# Mutations in a nanobody designed against a FeoA domain

The target was the FeoA domain (Fe2+ transport) from Thermoprotei.

Target sequence: MTAMPTDTSRPRAVPLVALPPGSRARILTVTNGGHGVRMRLLQMGLTPGAVVEIVENYGRGPILVRVRGAVIALGRGLAEKVLVEPV

Starting nanobody, numbered sequentially along the chain: QVQLQQSGGGLVQAGGSLRLSCAASGRISSIAFTGWFRQAPGKEREFVGGIQWRGGSTTYADSVRGRFTISRDDAKATVYLQMNSLKPEDTAVYYCATLFRTTTGGRVKLHFIWGQGTQVTVSS

The two are predicted to dock like this:
């Protein structure tokens, strides 16, 4: 059987694009995004610490997320750059 | 309810290739995402790449994009990491991890399960 990691310092961060519908996650950081990418995410309310709910993610096309009660559409390329921790 | 078994890894010269495998067993229908992570000594674990099980969409870290390829064999519930054009800075312990879901009362809850890790060493 597979062994669980024993190192508790290992983060459980995944790209936002990986999450299935109905799940929730806390935004941790944006990876290697340029200043413009970071600013677009901030303008959409996708800031570190914010909790999002995945409304739609069917493996292609935009991802729909709910943040602060509003549903927004993210391109998959942008969603790749957002690291989150499932909650 | 999901178990992972990693295989592959080893020592290879710079410019060489290796393929890592991550076989899942148990309640594999609940898997949402399988990803690869790596951790070099003294460094934080970093995301390498992964595949969304629904739809098959792949994602890569910029440092490996174009050199590493992720694929899967659905019949074997196995995800592969093909690593080409390896560099000494790719030296690390590589972990696969799966994100699987459970549903209770209509609410989806996500869980991480990690593989045991395998060493990849790229000599210059």
């Amino acid at each position: 059987m597979t062994a669980m990691p024993t190192d508790t310092s290992r983060p459980r961060a995944v790209p936002l694009v990986a999450l299935p519908p109905g799940s929730r996650a806390r935004i941790l950081t944006v990876t290697n995004g340029g200043h413009g990418v970071r600013m677009r995410l901030l303008q959409m309310g996708l800031t570190p610490g914010a909790v999002v709910e995945i409304v739609e993610n069917y493996g292609r096309g935009p991802i729909l997320v709910r943040v602060r009660g509003a549903v927004i559409a993210l391109g998959r390329g942008l969603a790749e750059k957002v690291l989150v921790e499932p909650v | 309810q999901v178990q992972l078994q990693q295989s592959g890894g080893g020592l290879v010269q710079a410019g060489g290739s290796l393929r890592l495998s991550c076989a899942a067993s148990g309640r594999i229908s609940s898997i949402a995402f399988t990803g690869w992570f790596r951790q070099a000594p003294g460094k934080e674990r970093e995301f390498v790449g992964g595949i969304q099980w629904r739809g098959g969409s792949t994602t890569y870290a910029d440092s490996v994009r174009g050199r590493f390829t992720i694929s899967r064999d659905d019949a074997k519930a196995t995800v592969y990491l093909q690593m080409n054009s390896l560099k000494p800075e790719d030296t690390a312990v590589y972990y696969c991890a799966t994100l699987f879901r459970t549903t209770t009362g209509g609410r989806v809850k996500l869980h991480f399960i990690w593989g045991q890790g395998t060493q990849v060493t790229v000599s210059s």

All structures and binding outcomes described here came from computational prediction, and none was measured.

## R54->A and V108->L

In the starting design, R54 of CDR2 lay against target Y58, and V108 of CDR3 against target G22 and S23. Replacing them with alanine and leucine was expected to hurt binding. The variant could not be placed reliably on the target, and the effects of the two mutations could not be separated.

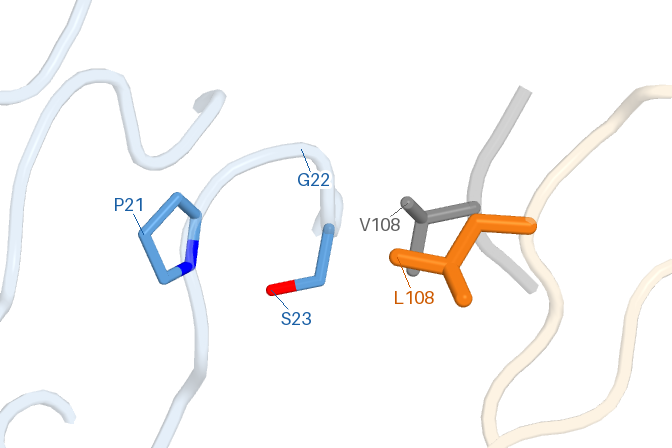
V108->L beside target P21, G22 and S23, with the old side chain in gray, the new one in orange and the target's residues in blue. These views use one predicted model apiece and draw its polar contacts as dashes; only those that persist from model to model count as bonds in the text.

## F33->S and T59->E

Binder F33 in CDR1 covered target A18, while T59 in CDR2 touched target E80. With serine and glutamate in their places, predicted affinity fell sharply, and no dependable binding mode emerged. Serine gave up a broad hydrophobic surface and glutamate may have been repelled by E80, so either could have been responsible.

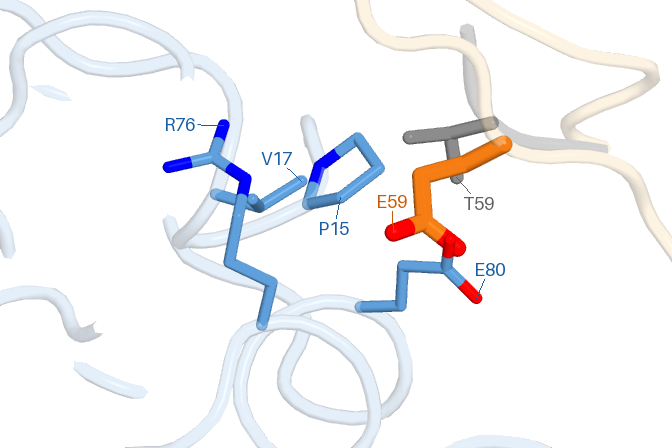
T59->E near target P15, V17, R76 and E80, with the variant laid onto the earlier design's pose.

## L110->M

L110 in CDR3 rested against target P20, S23 and P86. Methionine here was expected to hurt severely, leaving the complex poorly defined. Since both residues are hydrophobic, the site probably depended on the compact, branched shape of leucine.

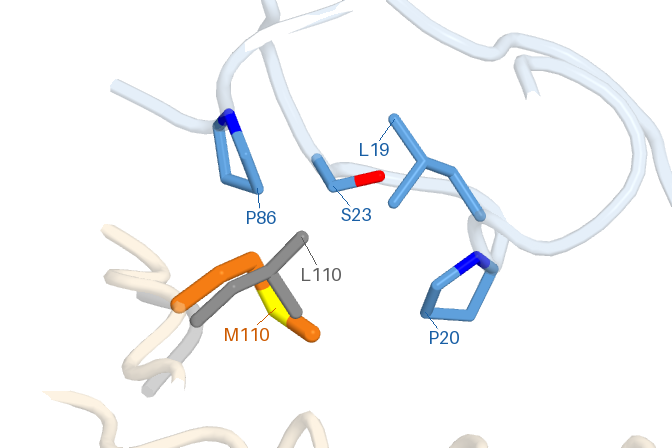
L110->M among target L19, P20, S23 and P86.

## L99->I

L99, also in CDR3, only grazed target V14, L19 and P86. Exchanging it for isoleucine raised predicted affinity greatly, and this variant became the current lead.

I99 met target P20, and the nanobody shifted on the target. Binder F37 reached target P11, binder E44 formed a salt bridge with target R12, and binder Q52 touched target G59. Binder R107 no longer sat near the like charge of target R24, although binder V108 lost target S23 and binder L110 lost target P86. Isoleucine branches closer to the backbone than leucine, and the benefit probably came from the resulting reseating of the interface as much as from its own contact.

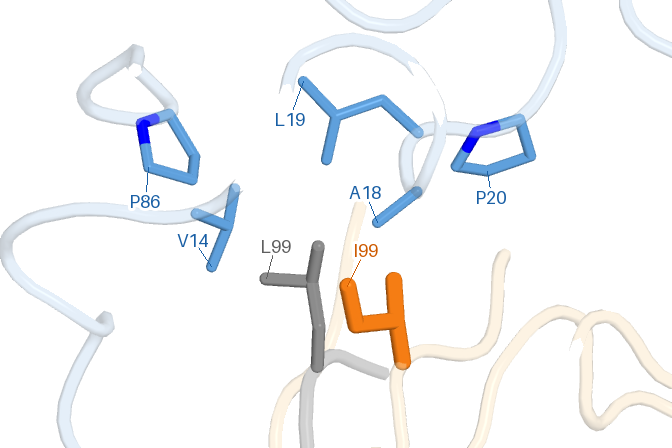
L99->I among target V14, A18, L19, P20 and P86.

## I99->R and L110->Y

In the current lead, CDR3 residues I99 and L110 both touched target P20, and L110 also reached target S23. A variant with arginine and tyrosine at these positions showed a steep fall in predicted affinity. No credible complex was obtained. Either a charge or a bulky ring could have disrupted the close fit around the proline.

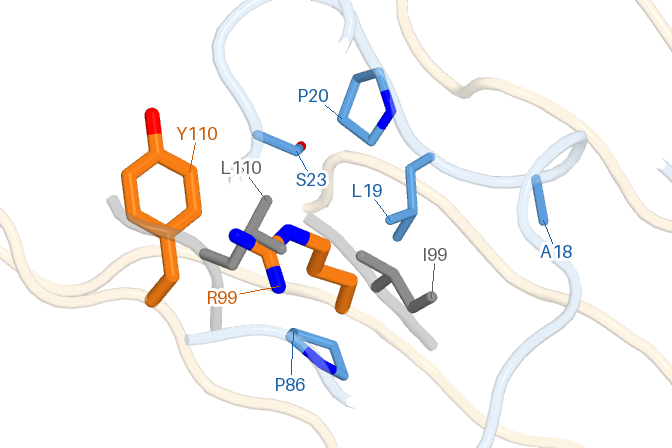
I99->R and L110->Y near target A18, L19, P20, S23 and P86.

## Q52->K and R54->T

In CDR2, Q52 hydrogen-bonded to target N57 and R76 and touched G59, while R54 leaned on target Y58. Introducing lysine and threonine together was expected to hurt badly, and the nanobody's placement became uncertain. Lysine cannot accept a hydrogen bond and would bring positive charge toward R76, a plausible cause that this pair did not isolate.

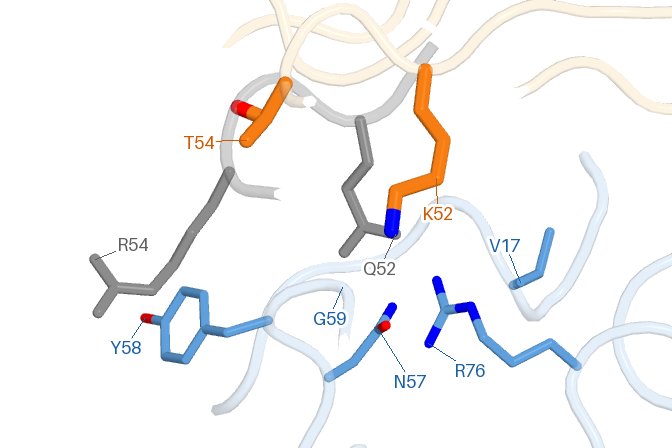
Q52->K and R54->T near target V17, N57, Y58, G59 and R76.

## Q52->N

Binder Q52, with its contacts to target N57, G59 and R76, was next shortened to asparagine. Predicted affinity rose, and the mutation joined L99->I in the current lead.

N52 kept the contact with G59 and the hydrogen bond to R76, but exchanged N57 for the backbone of target V17. Binder S57 gained a backbone-to-backbone hydrogen bond with target G59, and binder R101 bonded to the backbone of target P21, while binder F37 lost target P11. The shorter amide may have let CDR2 settle closer to the target while retaining its hydrogen-bonding ability.

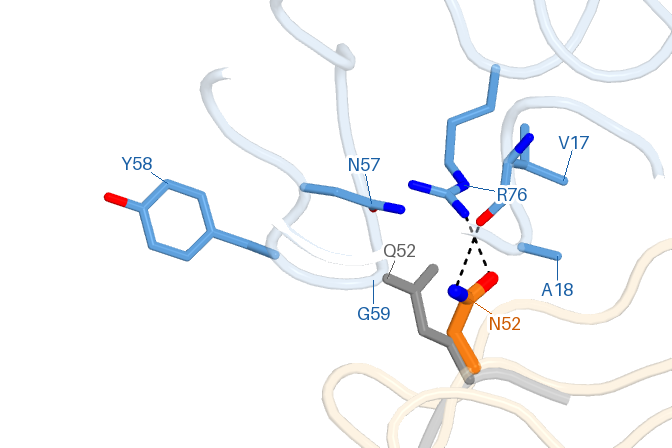
Q52->N among target V17, A18, N57, Y58, G59 and R76.

## F112->H

F112 in CDR3 lay against target R10, P11 and P86. Changing it to histidine caused a large drop in predicted affinity, with no trustworthy arrangement of the two proteins. The smaller, more polar ring was probably a poor substitute for a six-membered aromatic ring against the prolines.

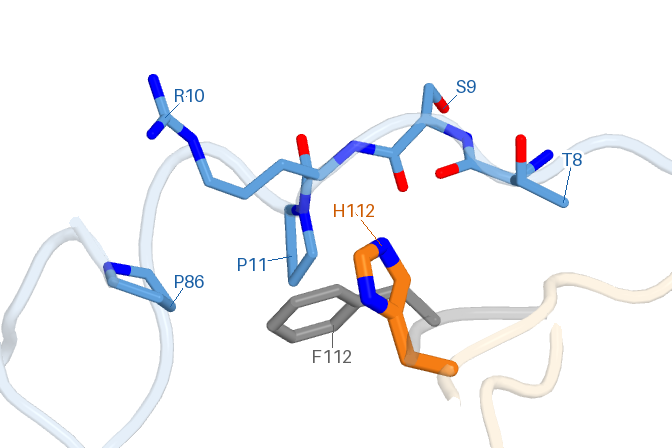
F112->H near target T8, S9, R10, P11 and P86, with the variant laid onto the earlier design's pose.

## F33->W

Binder F33, the CDR1 residue over target A18, was enlarged to tryptophan. This was expected to hurt greatly, and the variant could not be positioned with confidence. Aromatic character alone was evidently insufficient, perhaps because the space beside A18 matched the size of phenylalanine.

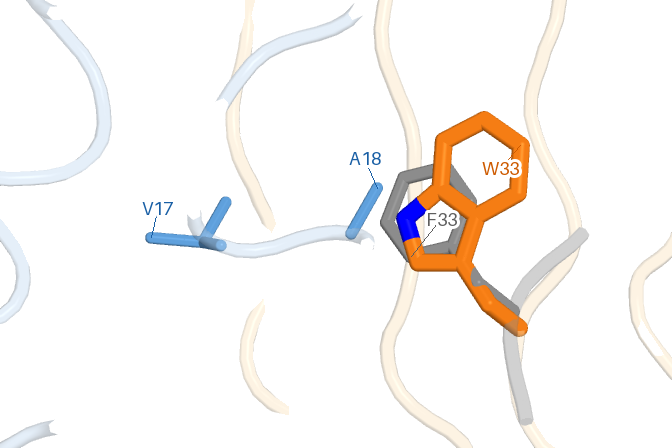
F33->W beside target V17 and A18, with the variant laid onto the earlier design's pose.

## G55->H

The backbone of G55 in CDR2 formed a hydrogen bond with target R60. When histidine replaced it, predicted affinity fell steeply and the binding mode was unresolved. Glycine permits tight spacing and backbone angles that other residues disfavor, and the loop may have needed one or both.

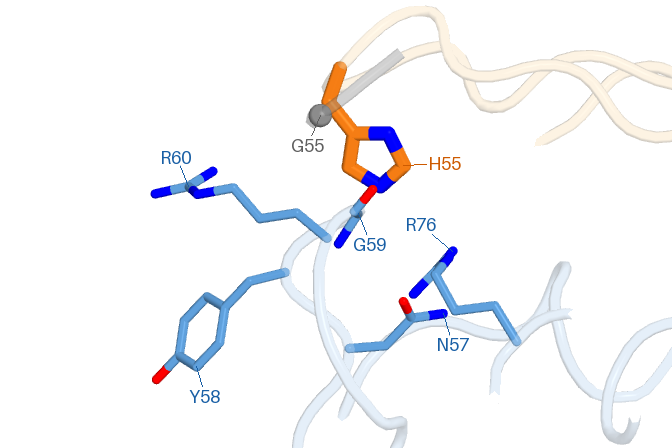
G55->H near target N57, Y58, G59, R60 and R76.

## L110->G

Mutating binder L110 to glycine removed the CDR3 side chain that touched target P20 and S23. The predicted loss of affinity was large, and no convincing complex remained. Together with the methionine variant, this suggested that the site needed to be filled, and by a side chain of the appropriate shape.

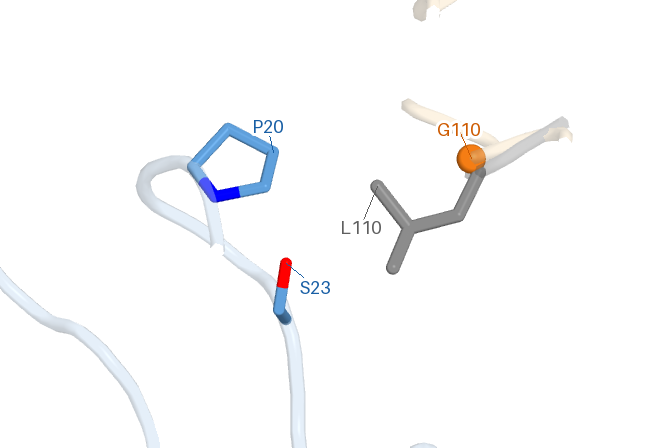
L110->G beside target P20 and S23, with the variant laid onto the earlier design's pose.

## R54->A

Binder R54, which lay along target Y58, was this time changed to alanine alone. Predicted affinity was essentially unchanged, and the current lead was retained.

A54 merely brushed Y58, and binder D62 gained a hydrogen bond to target N32. The arginine's contact therefore appeared dispensable. This cast suspicion on V108->L and Q52->K in the earlier pairs, although those arose in different backgrounds and the second had threonine at position 54.

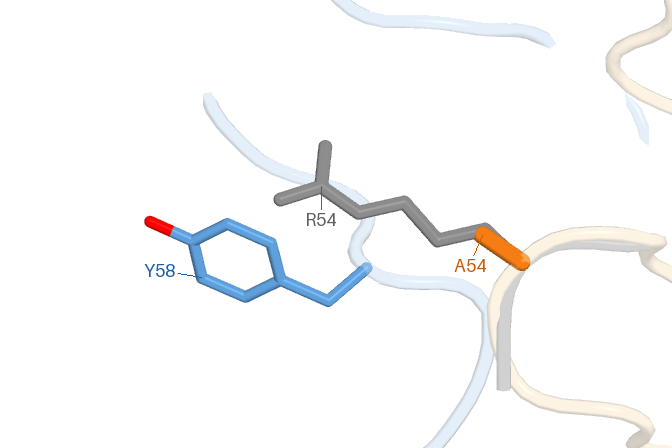
R54->A beside target Y58.

## G55->T

Threonine was placed at binder G55, the CDR2 residue whose backbone bonded to target R60. It was expected to hurt substantially, and the model offered no reliable placement. Threonine is smaller than histidine but restricts the backbone more, which was consistent with a need for glycine's conformational freedom.

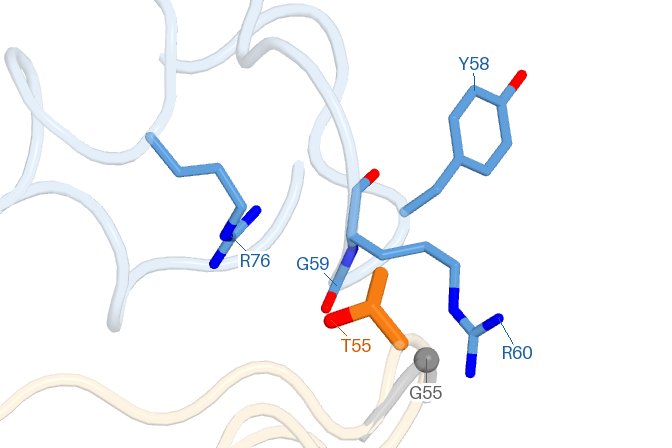
G55->T near target Y58, G59, R60 and R76, with the variant laid onto the earlier design's pose.

## G55->V and V108->A

This variant put valine at binder G55, next to target R60, and alanine at binder V108, which touched target G22. Predicted affinity dropped far below that of the current lead, and the complex was again ill defined. Given the other substitutions at position 55, valine could have accounted for the whole loss, so little could be learned about V108->A.

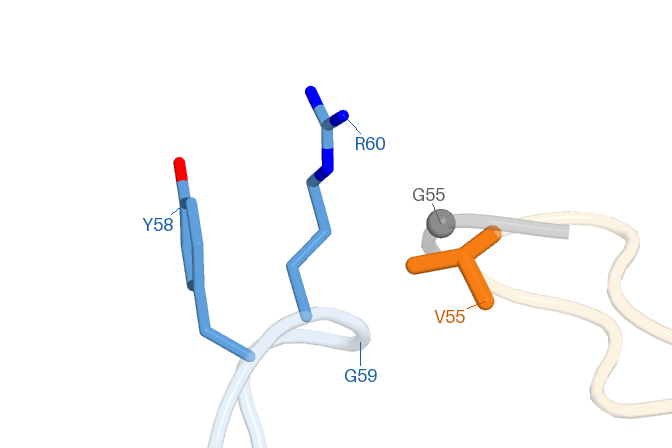
G55->V near target Y58, G59 and R60.

## F33->Q

Glutamine replaced binder F33 at its CDR1 contact with target A18. A marked fall in predicted affinity followed, without a well-supported binding mode. A flexible polar side chain probably covered the alanine's methyl group poorly. With the serine and tryptophan variants, this implied that both hydrophobicity and size mattered here.

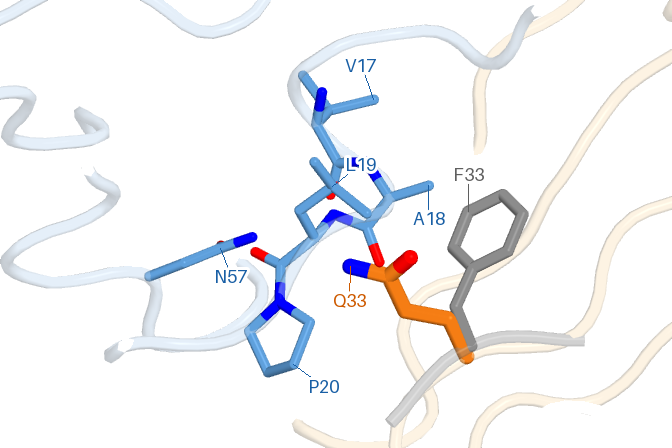
F33->Q near target V17, A18, L19, P20 and N57, with the variant laid onto the earlier design's pose.

## N52->R and S57->M

In CDR2, N52 hydrogen-bonded to target R76 and the V17 backbone and touched G59. Binder S57 bonded to the target G59 backbone and lay against R76. Their replacement by arginine and methionine was expected to hurt heavily.

The nanobody moved on the target. R52 touched target A18, P20 and N57 and bonded to the N57 backbone, while M57 lay against target V17, G59 and R76. The original hydrogen bonds at both positions disappeared, as did that between binder G55 and target R60. The new contacts apparently could not replace the network made by the short polar residues, though neither mutation could be blamed individually.

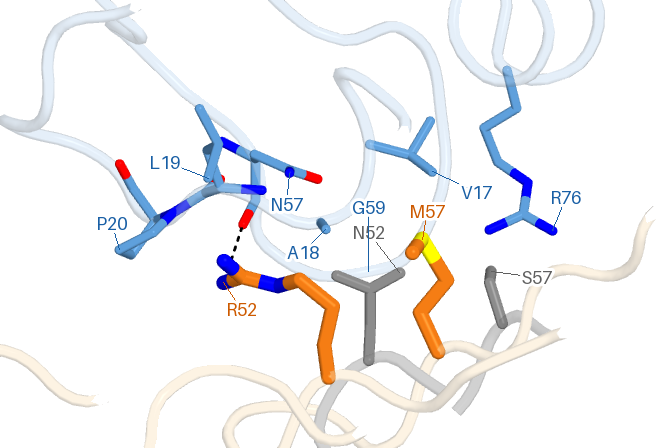
N52->R and S57->M among target V17, A18, L19, P20, N57, G59 and R76.

## G56->H and F112->Y

G56 in CDR2 had only marginal contact with target G59, whereas F112 in CDR3 rested on target R10, P11 and P86. Histidine and tyrosine together were expected to help, and the variant became the current lead.

H56 remained at the edge of G59. Y112 preserved the phenylalanine's contacts and added target S9, and binder T59 reached target P15. Hydrogen bonds from binder G55 to target R60 and from binder R101 to target P21 were lost, so neither seemed essential. Tyrosine's wider reach with the same aromatic ring offered a plausible explanation, but its contribution was not separated from that of histidine.

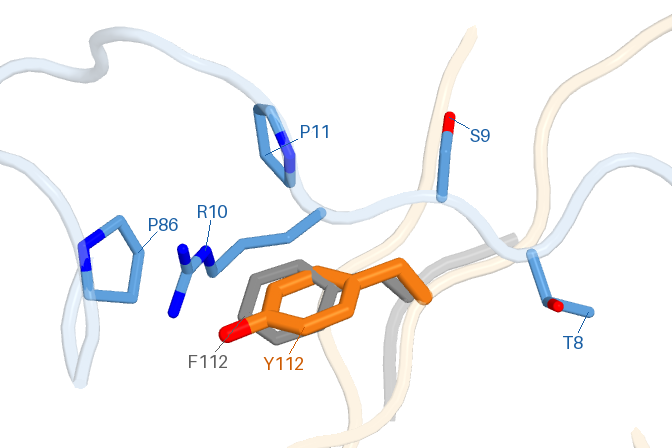
F112->Y among target T8, S9, R10, P11 and P86.

## The resulting design and the target's preferences

The best design overall carried L99->I, Q52->N, G56->H and F112->Y. Its interface was modelled with confidence, and its predicted affinity was far above that of the start.

Final sequence: QVQLQQSGGGLVQAGGSLRLSCAASGRISSIAFTGWFRQAPGKEREFVGGINWRGHSTTYADSVRGRFTISRDDAKATVYLQMNSLKPEDTAVYYCATIFRTTTGGRVKLHYIWGQGTQVTVSS

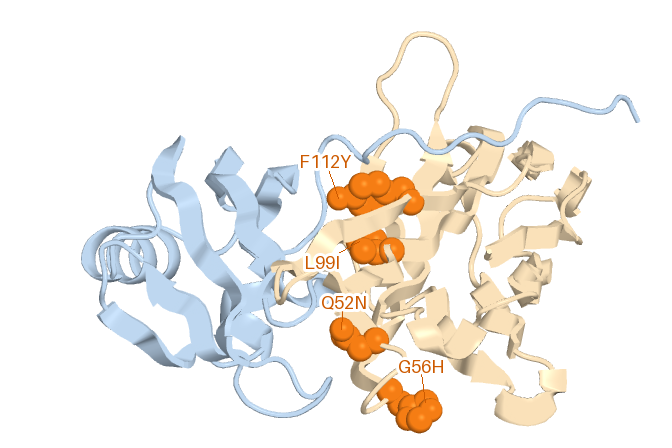
The whole final complex, with the target in pale blue, the binder in pale orange and the side chains that differ from the start as orange spheres.

The predictions favored closely fitted hydrophobic side chains around target A18 and P20: phenylalanine at binder position 33 and leucine at 110. Isoleucine was preferred at 99, probably for how it seated the nanobody, since it was not among the final design's main contacts. Against target R10, P11 and P86, binder position 112 suited phenylalanine or tyrosine.

Around target V17, G59 and R76, the models favored short hydrogen-bonding residues, with asparagine at binder position 52 and, less directly tested, serine at 57. Binder position 55 appeared to need glycine, while 54 tolerated alanine and 56 accommodated histidine. The framework also contributed, through binder F37 and F47 on target P11, V14 and P15, binder W114 along target D7 and S9, and salt bridges from binder E44 to target R12 and binder R65 to target E80. These framework residues were never mutated.

The predictions argued against changing the size or shape of binder residues 33 and 110, adding a side chain at 55, or placing histidine at 112. On the weaker evidence of paired mutations, they also disfavored long cationic residues at 52 and 99 and a negative charge at 59, beside target E80.